Substitutions in a minibinder against a bacterial GIY-YIG protein

The target is a bacterial GIY-YIG domain-containing protein.

Target sequence: MPLGMAFYVYIMSNRMHGTLYVGHTDDLVHRVETHKTGTVPGFSQQHDLKLLVYYELHDSREAARRRERRLKHWLRAWKIKLINEANPEWRDLAEDLNQ

Starting minibinder sequence: DMVEELESNLKSLGDIDGMDEEILEEPVEMFAKQMKENPATAEGMSKEDYQKIMNPKGDYKKAAKIIKAHLEKRLAEEKAKKAAQ

Predicted structure:
Amino acid sequence: MPLGMAFYVYIMSNRMHGTLYVGHTDDLVHRVETHKTGTVPGFSQQHDLKLLVYYELHDSREAARRRERRLKHWLRAWKIKLINEANPEWRDLAEDLNQ
Amino acid sequence: DMVEELESNLKSLGDIDGMDEEILEEPVEMFAKQMKENPATAEGMSKEDYQKIMNPKGDYKKAAKIIKAHLEKRLAEEKAKKAAQ
Repeated sequence: MPLGMAFYVYIMSNRMHGTLYVGHTDDLVHRVETHKTGTVPGFSQQHDLKLLVYYELHDSREAARRRERRLKHWLRAWKIKLINEANPEWRDLAEDLNQ
Repeated sequence: DMVEELESNLKSLGDIDGMDEEILEEPVEMFAKQMKENPATAEGMSKEDYQKIMNPKGDYKKAAKIIKAHLEKRLAEEKAKKAAQ
């Protein structure tokens, strides 16, 4: 039985209701680490976005890319509602990835 | 801060003329839902513009442009309020 690669759409932030960054990746642990070390250039680095506040799984890169594009065009309040429904305390979900 | 939120929202809408209609459908529909659920969202909007957002009739670029113009007007109003303080 083949194991497919997992693809993620995720949201980084700097605090509860803070600045938001939407991305996609096939290696969530590594991508979050690059945000935390400040090596993702541009917006994420400028705003010190180190908290993983939301992620969702997709079974293809194209599905994840499509979802990322949709979320990038969402208004801020809609992204906040998505985060609040899944992670109301805005915990750093990276802690769950390193069990 | 309302100014920062409006500026962020305008950036998310982006350059509407350069976008595919299919990308614009969801934000237009979600904005219409927000206007219906929270009337303050449409404060100052003409009845004609309100109706075009609520019923785009397949013209999502036109609806999105109306939304963007509304947010630009709100941003200018909020900046004017801050300058008067």

Every structure and outcome here is predicted from models of the binder with its target, not measured.

Trial 1. Changing serine 12 to asparagine, in the binder's first helix, is predicted to weaken binding greatly. Ser12 rests against target His73, hydrogen bonds to it through its own backbone, and also bonds to the backbone of target Lys72 and Trp74. With asparagine, the binder cannot be placed reliably, which suggests that this spot suits a small hydroxyl group. The starting design remains the current lead.

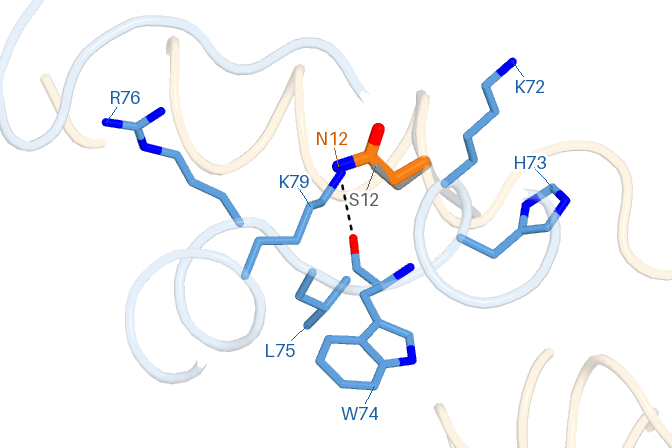
Serine 12 to asparagine, with the old side chain gray, the new one orange, and target residues, including Lys72, His73 and Trp74, blue. In every panel, a dashed line is a polar contact in that particular model; the text counts only contacts that most of the models share.

Trial 2. In the second helix, glutamate 26 to glutamine leaves predicted binding about the same. Glu26 forms a salt bridge with target Arg70, and both touches and hydrogen bonds to target Trp74. Glutamine keeps only the hydrogen bond, but binder Glu22 takes over the salt bridge and binder Lys11 meets target Phe43, perhaps compensating. The substitution is not kept.

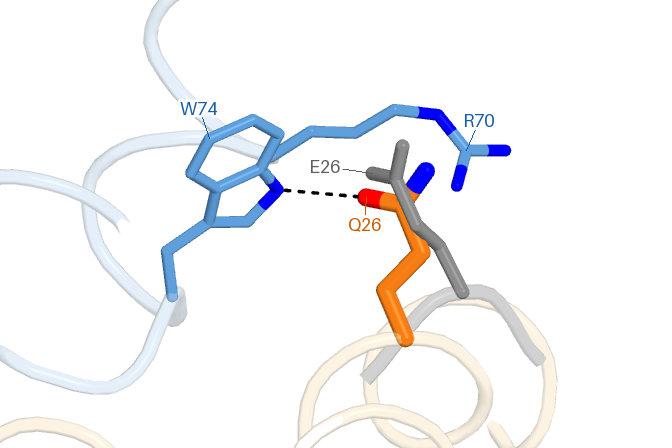
Glutamate 26 to glutamine, beside target Arg70 and Trp74.

Trial 3. For serine 12 to tyrosine, the predicted effect is strongly negative. Serine's hydrogen bonds to target residues 72 to 74 give way to a complex with no dependable arrangement. A bulky ring probably cannot put its hydroxyl where serine does.

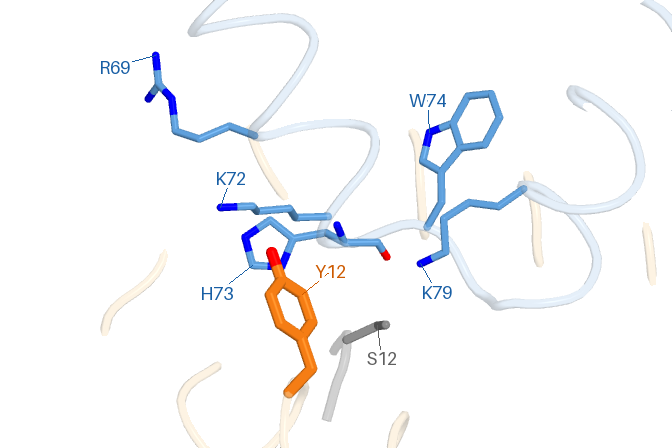
Serine 12 to tyrosine, laid onto the earlier design's pose near target Lys72, His73 and Trp74.

Trial 4. Changing glutamate 26 to arginine is expected to hurt. Arginine still lies against target Trp74 but loses the hydrogen bond to it and the salt bridge to target Arg70. New contacts elsewhere, including binder Glu22 pairing with Arg70, do not make up the difference. The missing hydrogen bond and a positive charge near Arg70 are both plausible causes.

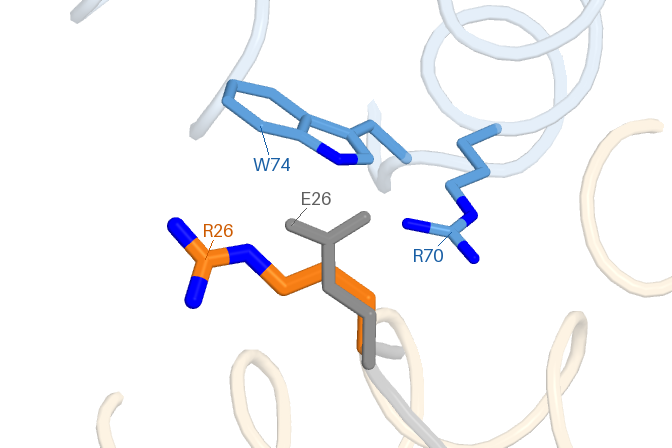
Glutamate 26 to arginine, with target Arg70 and Trp74.

Trial 5. With asparagine 9 to glutamate, in the first helix, the design is predicted to bind far worse. Asn9 sits against target Leu75 and hydrogen bonds to the backbone of target Arg76. The variant has no trustworthy docked position, so it is only an inference that glutamate is too long for this close approach.

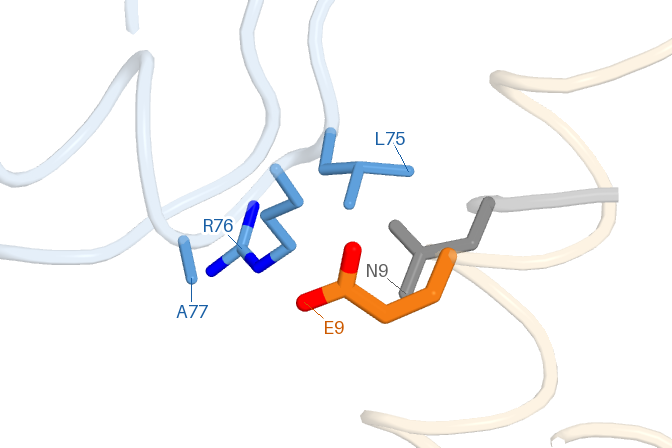
Asparagine 9 to glutamate, near target Leu75, Arg76 and Ala77.

Trial 6. Isoleucine 23 to histidine, in the second helix, is far inferior by the score. Ile23 offers a nonpolar surface to target His73, and after the substitution no convincing binding mode emerges. A flat, polar ring may be a poor replacement for the branched hydrocarbon.

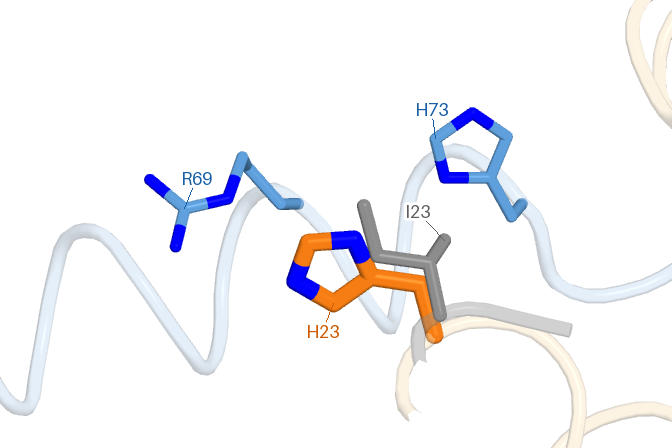
Isoleucine 23 to histidine, beside target Arg69 and His73.

Trial 7. Further along that helix, methionine 30 to lysine is predicted to weaken binding sharply. Met30 lies against target Trp74 and Trp78, whose rings suit its flexible, nonpolar chain. Lysine leaves the binder's placement uncertain, possibly because the starting interface cannot absorb the cost of a charge there.

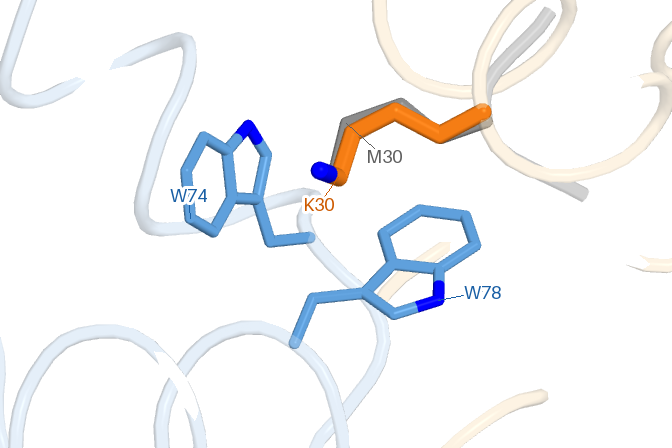
Methionine 30 to lysine, with target Trp74 and Trp78.

Trial 8. Asparagine 9 to aspartate is predicted to strengthen binding. Aspartate keeps both the contact with target Leu75 and the hydrogen bond to the backbone of target Arg76, so the contacts alone do not explain the gain. It may help to bring negative charge to this basic stretch of target without glutamate's extra length. This design becomes the current lead.

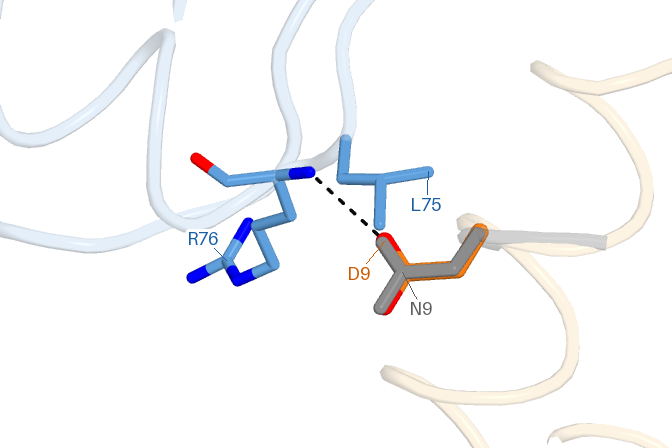
Asparagine 9 to aspartate, next to target Leu75 and Arg76.

Trial 9. With Asp9 in place, methionine 30 to lysine has a negative predicted effect. This time the complex holds together, and lysine touches target Trp74 and Trp78 as methionine does. No lost contact accounts for the decline, and the current lead keeps Met30.

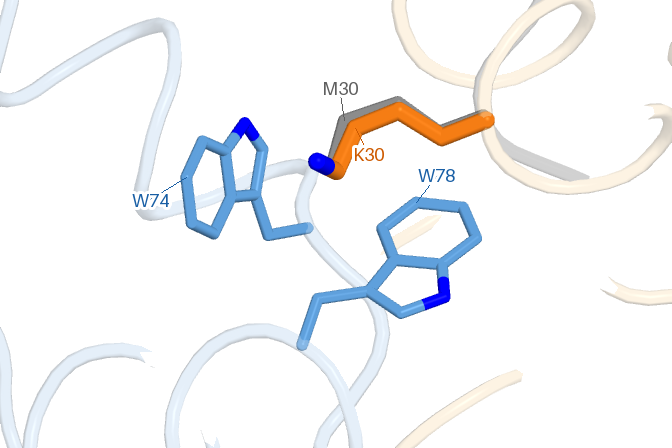
Methionine 30 to lysine in the Asp9 design, beside target Trp74 and Trp78.

Trial 10. Proline 27 to valine, in the second helix, is expected to help greatly. Both residues contact target Trp78, and the gains appear elsewhere: binder Asp20 forms a salt bridge with target Arg69, and binder Ile23 now reaches target Arg69 and Arg70. Proline lacks the backbone NH that a regular helix uses, so replacing it may let this segment settle against the target. The current lead now carries Asp9 and Val27.

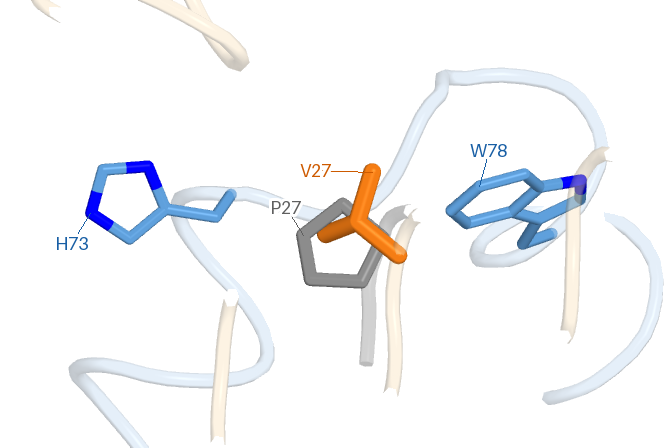
Proline 27 to valine, near target His73 and Trp78.

Trial 11. When serine 12 to tyrosine is made in this new lead, the design is predicted to bind worse. Tyrosine touches target His73, Leu75, Arg76 and Lys79, and its backbone still bonds to His73. However, the hydrogen bonds to the target backbone at Lys72 and Trp74 vanish, and binder Ile23 loses target Arg70. Broader packing apparently does not repay those losses, so Ser12 stays.

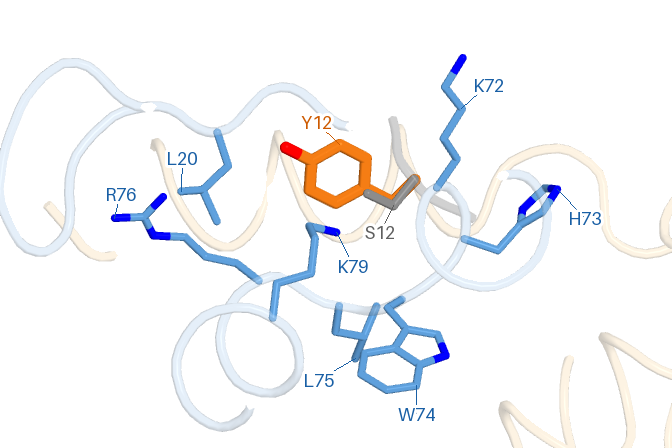
Serine 12 to tyrosine, among target residues including Lys72, His73, Trp74, Leu75, Arg76 and Lys79.

Trial 12. Aspartate 9 to glutamate is far inferior to the current lead by the score. Glutamate still touches target Leu75 but gives up the hydrogen bond to the backbone of target Arg76. Since the charge is unchanged, the extra methylene is the likely cause, in agreement with trial 5.

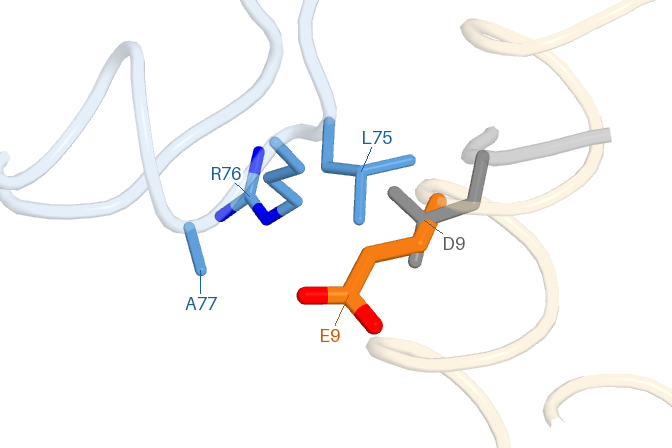
Aspartate 9 to glutamate, with target Leu75, Arg76 and Ala77.

Trial 13. Methionine 30 to lysine, now alongside both Asp9 and Val27, is predicted to be roughly neutral. Either side chain lies against target Trp74 and Trp78, and Met30 is retained. The same substitution is costly in the two earlier backgrounds, which suggests that an interface better supported elsewhere tolerates it more easily.

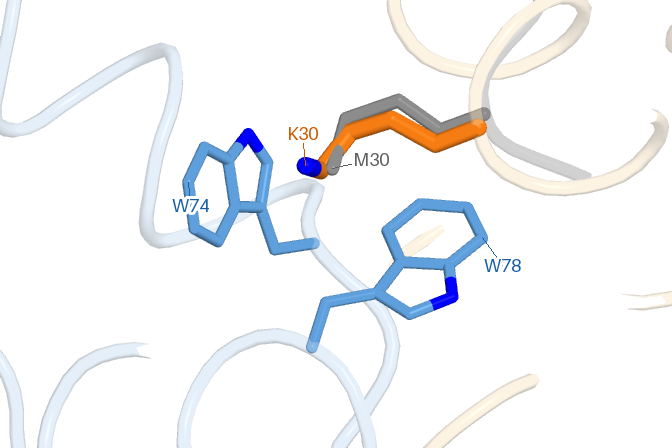
Methionine 30 to lysine in the Asp9 and Val27 design, near target Trp74 and Trp78.

Trial 14. Glutamate 26 to serine is expected to hurt badly. Serine hydrogen bonds to target Trp74 but no longer packs against it, and touches target Arg70 without a salt bridge. Binder Glu22 pairs with Arg70 and binder Leu13 gains a backbone hydrogen bond to target His73, yet binder Ser12 loses its bond to Trp74 and binder Ile23 its contact with Arg70. Because glutamine is tolerated in the starting design, lost length may matter more than lost charge.

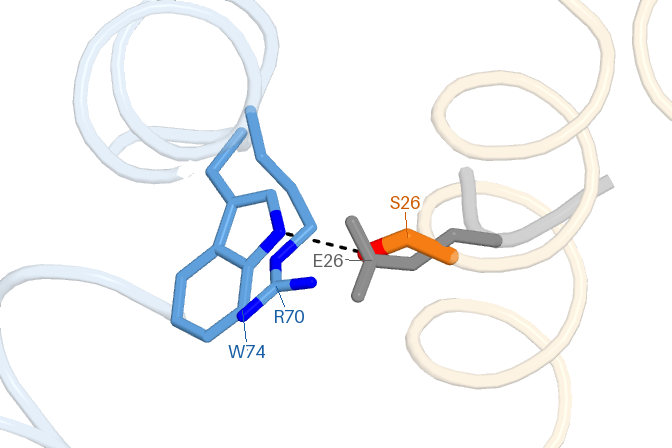
Glutamate 26 to serine, next to target Arg70 and Trp74.

Trial 15. Aspartate 20 to tyrosine, in the loop between the first two helices, makes little predicted difference. The salt bridge with target Arg69 is exchanged for packing against the same residue. Aromatic rings often sit well against arginine, so the trade may be even. The current lead keeps Asp20.

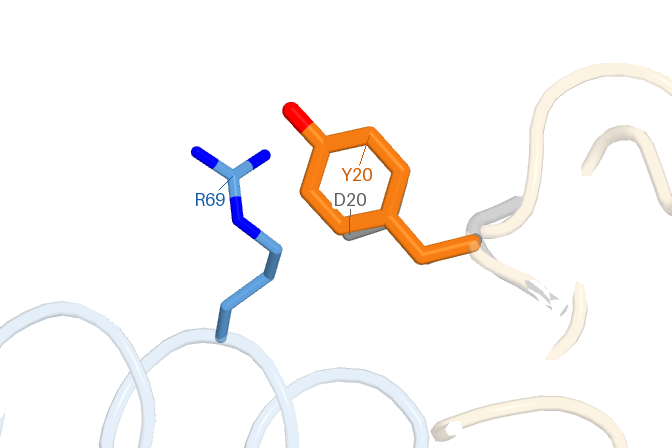
Aspartate 20 to tyrosine, beside target Arg69.

Trial 16. Glutamate 5 to leucine, early in the first helix, is about level by the score. Both side chains lean on target Arg76 without a salt bridge, suggesting that this contact does not depend on charge. The substitution is not carried forward.

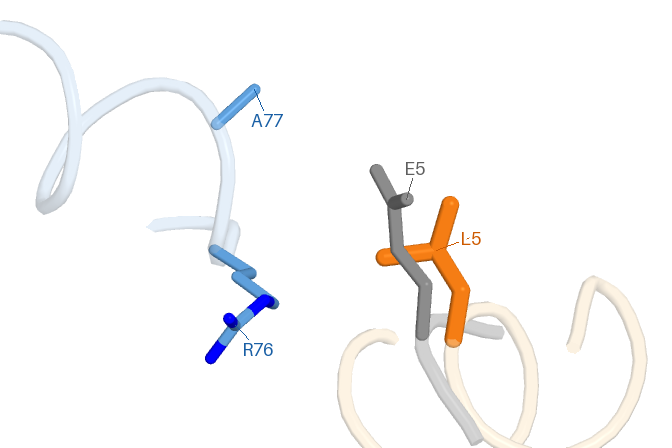
Glutamate 5 to leucine, with target Arg76 and Ala77.

Trial 17. Serine 8 to aspartate, also in the first helix, is expected neither to help nor to hurt. Neither residue makes lasting contact with the target, so added negative charge seems to offer little here, even right next to binder Asp9. The current lead stands.

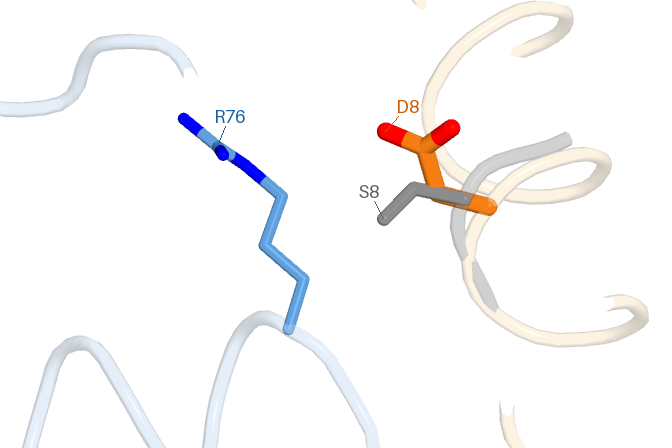
Serine 8 to aspartate, shown with target Arg76.

The best design overall is the one from trial 10, which combines asparagine 9 to aspartate with proline 27 to valine. It is predicted to bind far better than the start, and its interface is modeled with confidence.

Final sequence: DMVEELESDLKSLGDIDGMDEEILEEVVEMFAKQMKENPATAEGMSKEDYQKIMNPKGDYKKAAKIIKAHLEKRLAEEKAKKAAQ

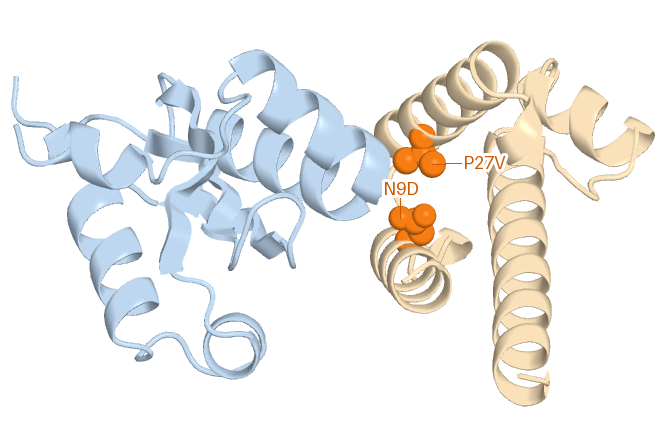
The whole final complex, with the target pale blue, the binder pale orange, and the substituted side chains, Asp9 and Val27, as orange spheres.

Against the target backbone from Lys72 to Arg76, the predictions favor short hydrogen-bonding side chains: serine at binder position 12, and aspartate ahead of asparagine at position 9. Around target His73, Trp74, Leu75 and Trp78, the model places nonpolar binder residues, namely Ile23, Val27 and Met30, along with the untested Leu13, Met19 and Phe31. Valine in place of proline at 27 gives the largest predicted gain.

Target Arg66, Arg69 and Arg70 pair with binder Glu22, Asp20 and Glu26, respectively. Position 26 appears to need a side chain of glutamate's length that can hydrogen bond to target Trp74, while positions 5, 8 and 20 each tolerate the one alternative tried. The predictions argue against glutamate at 9, asparagine or tyrosine at 12, histidine at 23, and arginine or serine at 26. Lysine at 30 is neutral at best, and is worth avoiding unless the rest of the interface is well supported.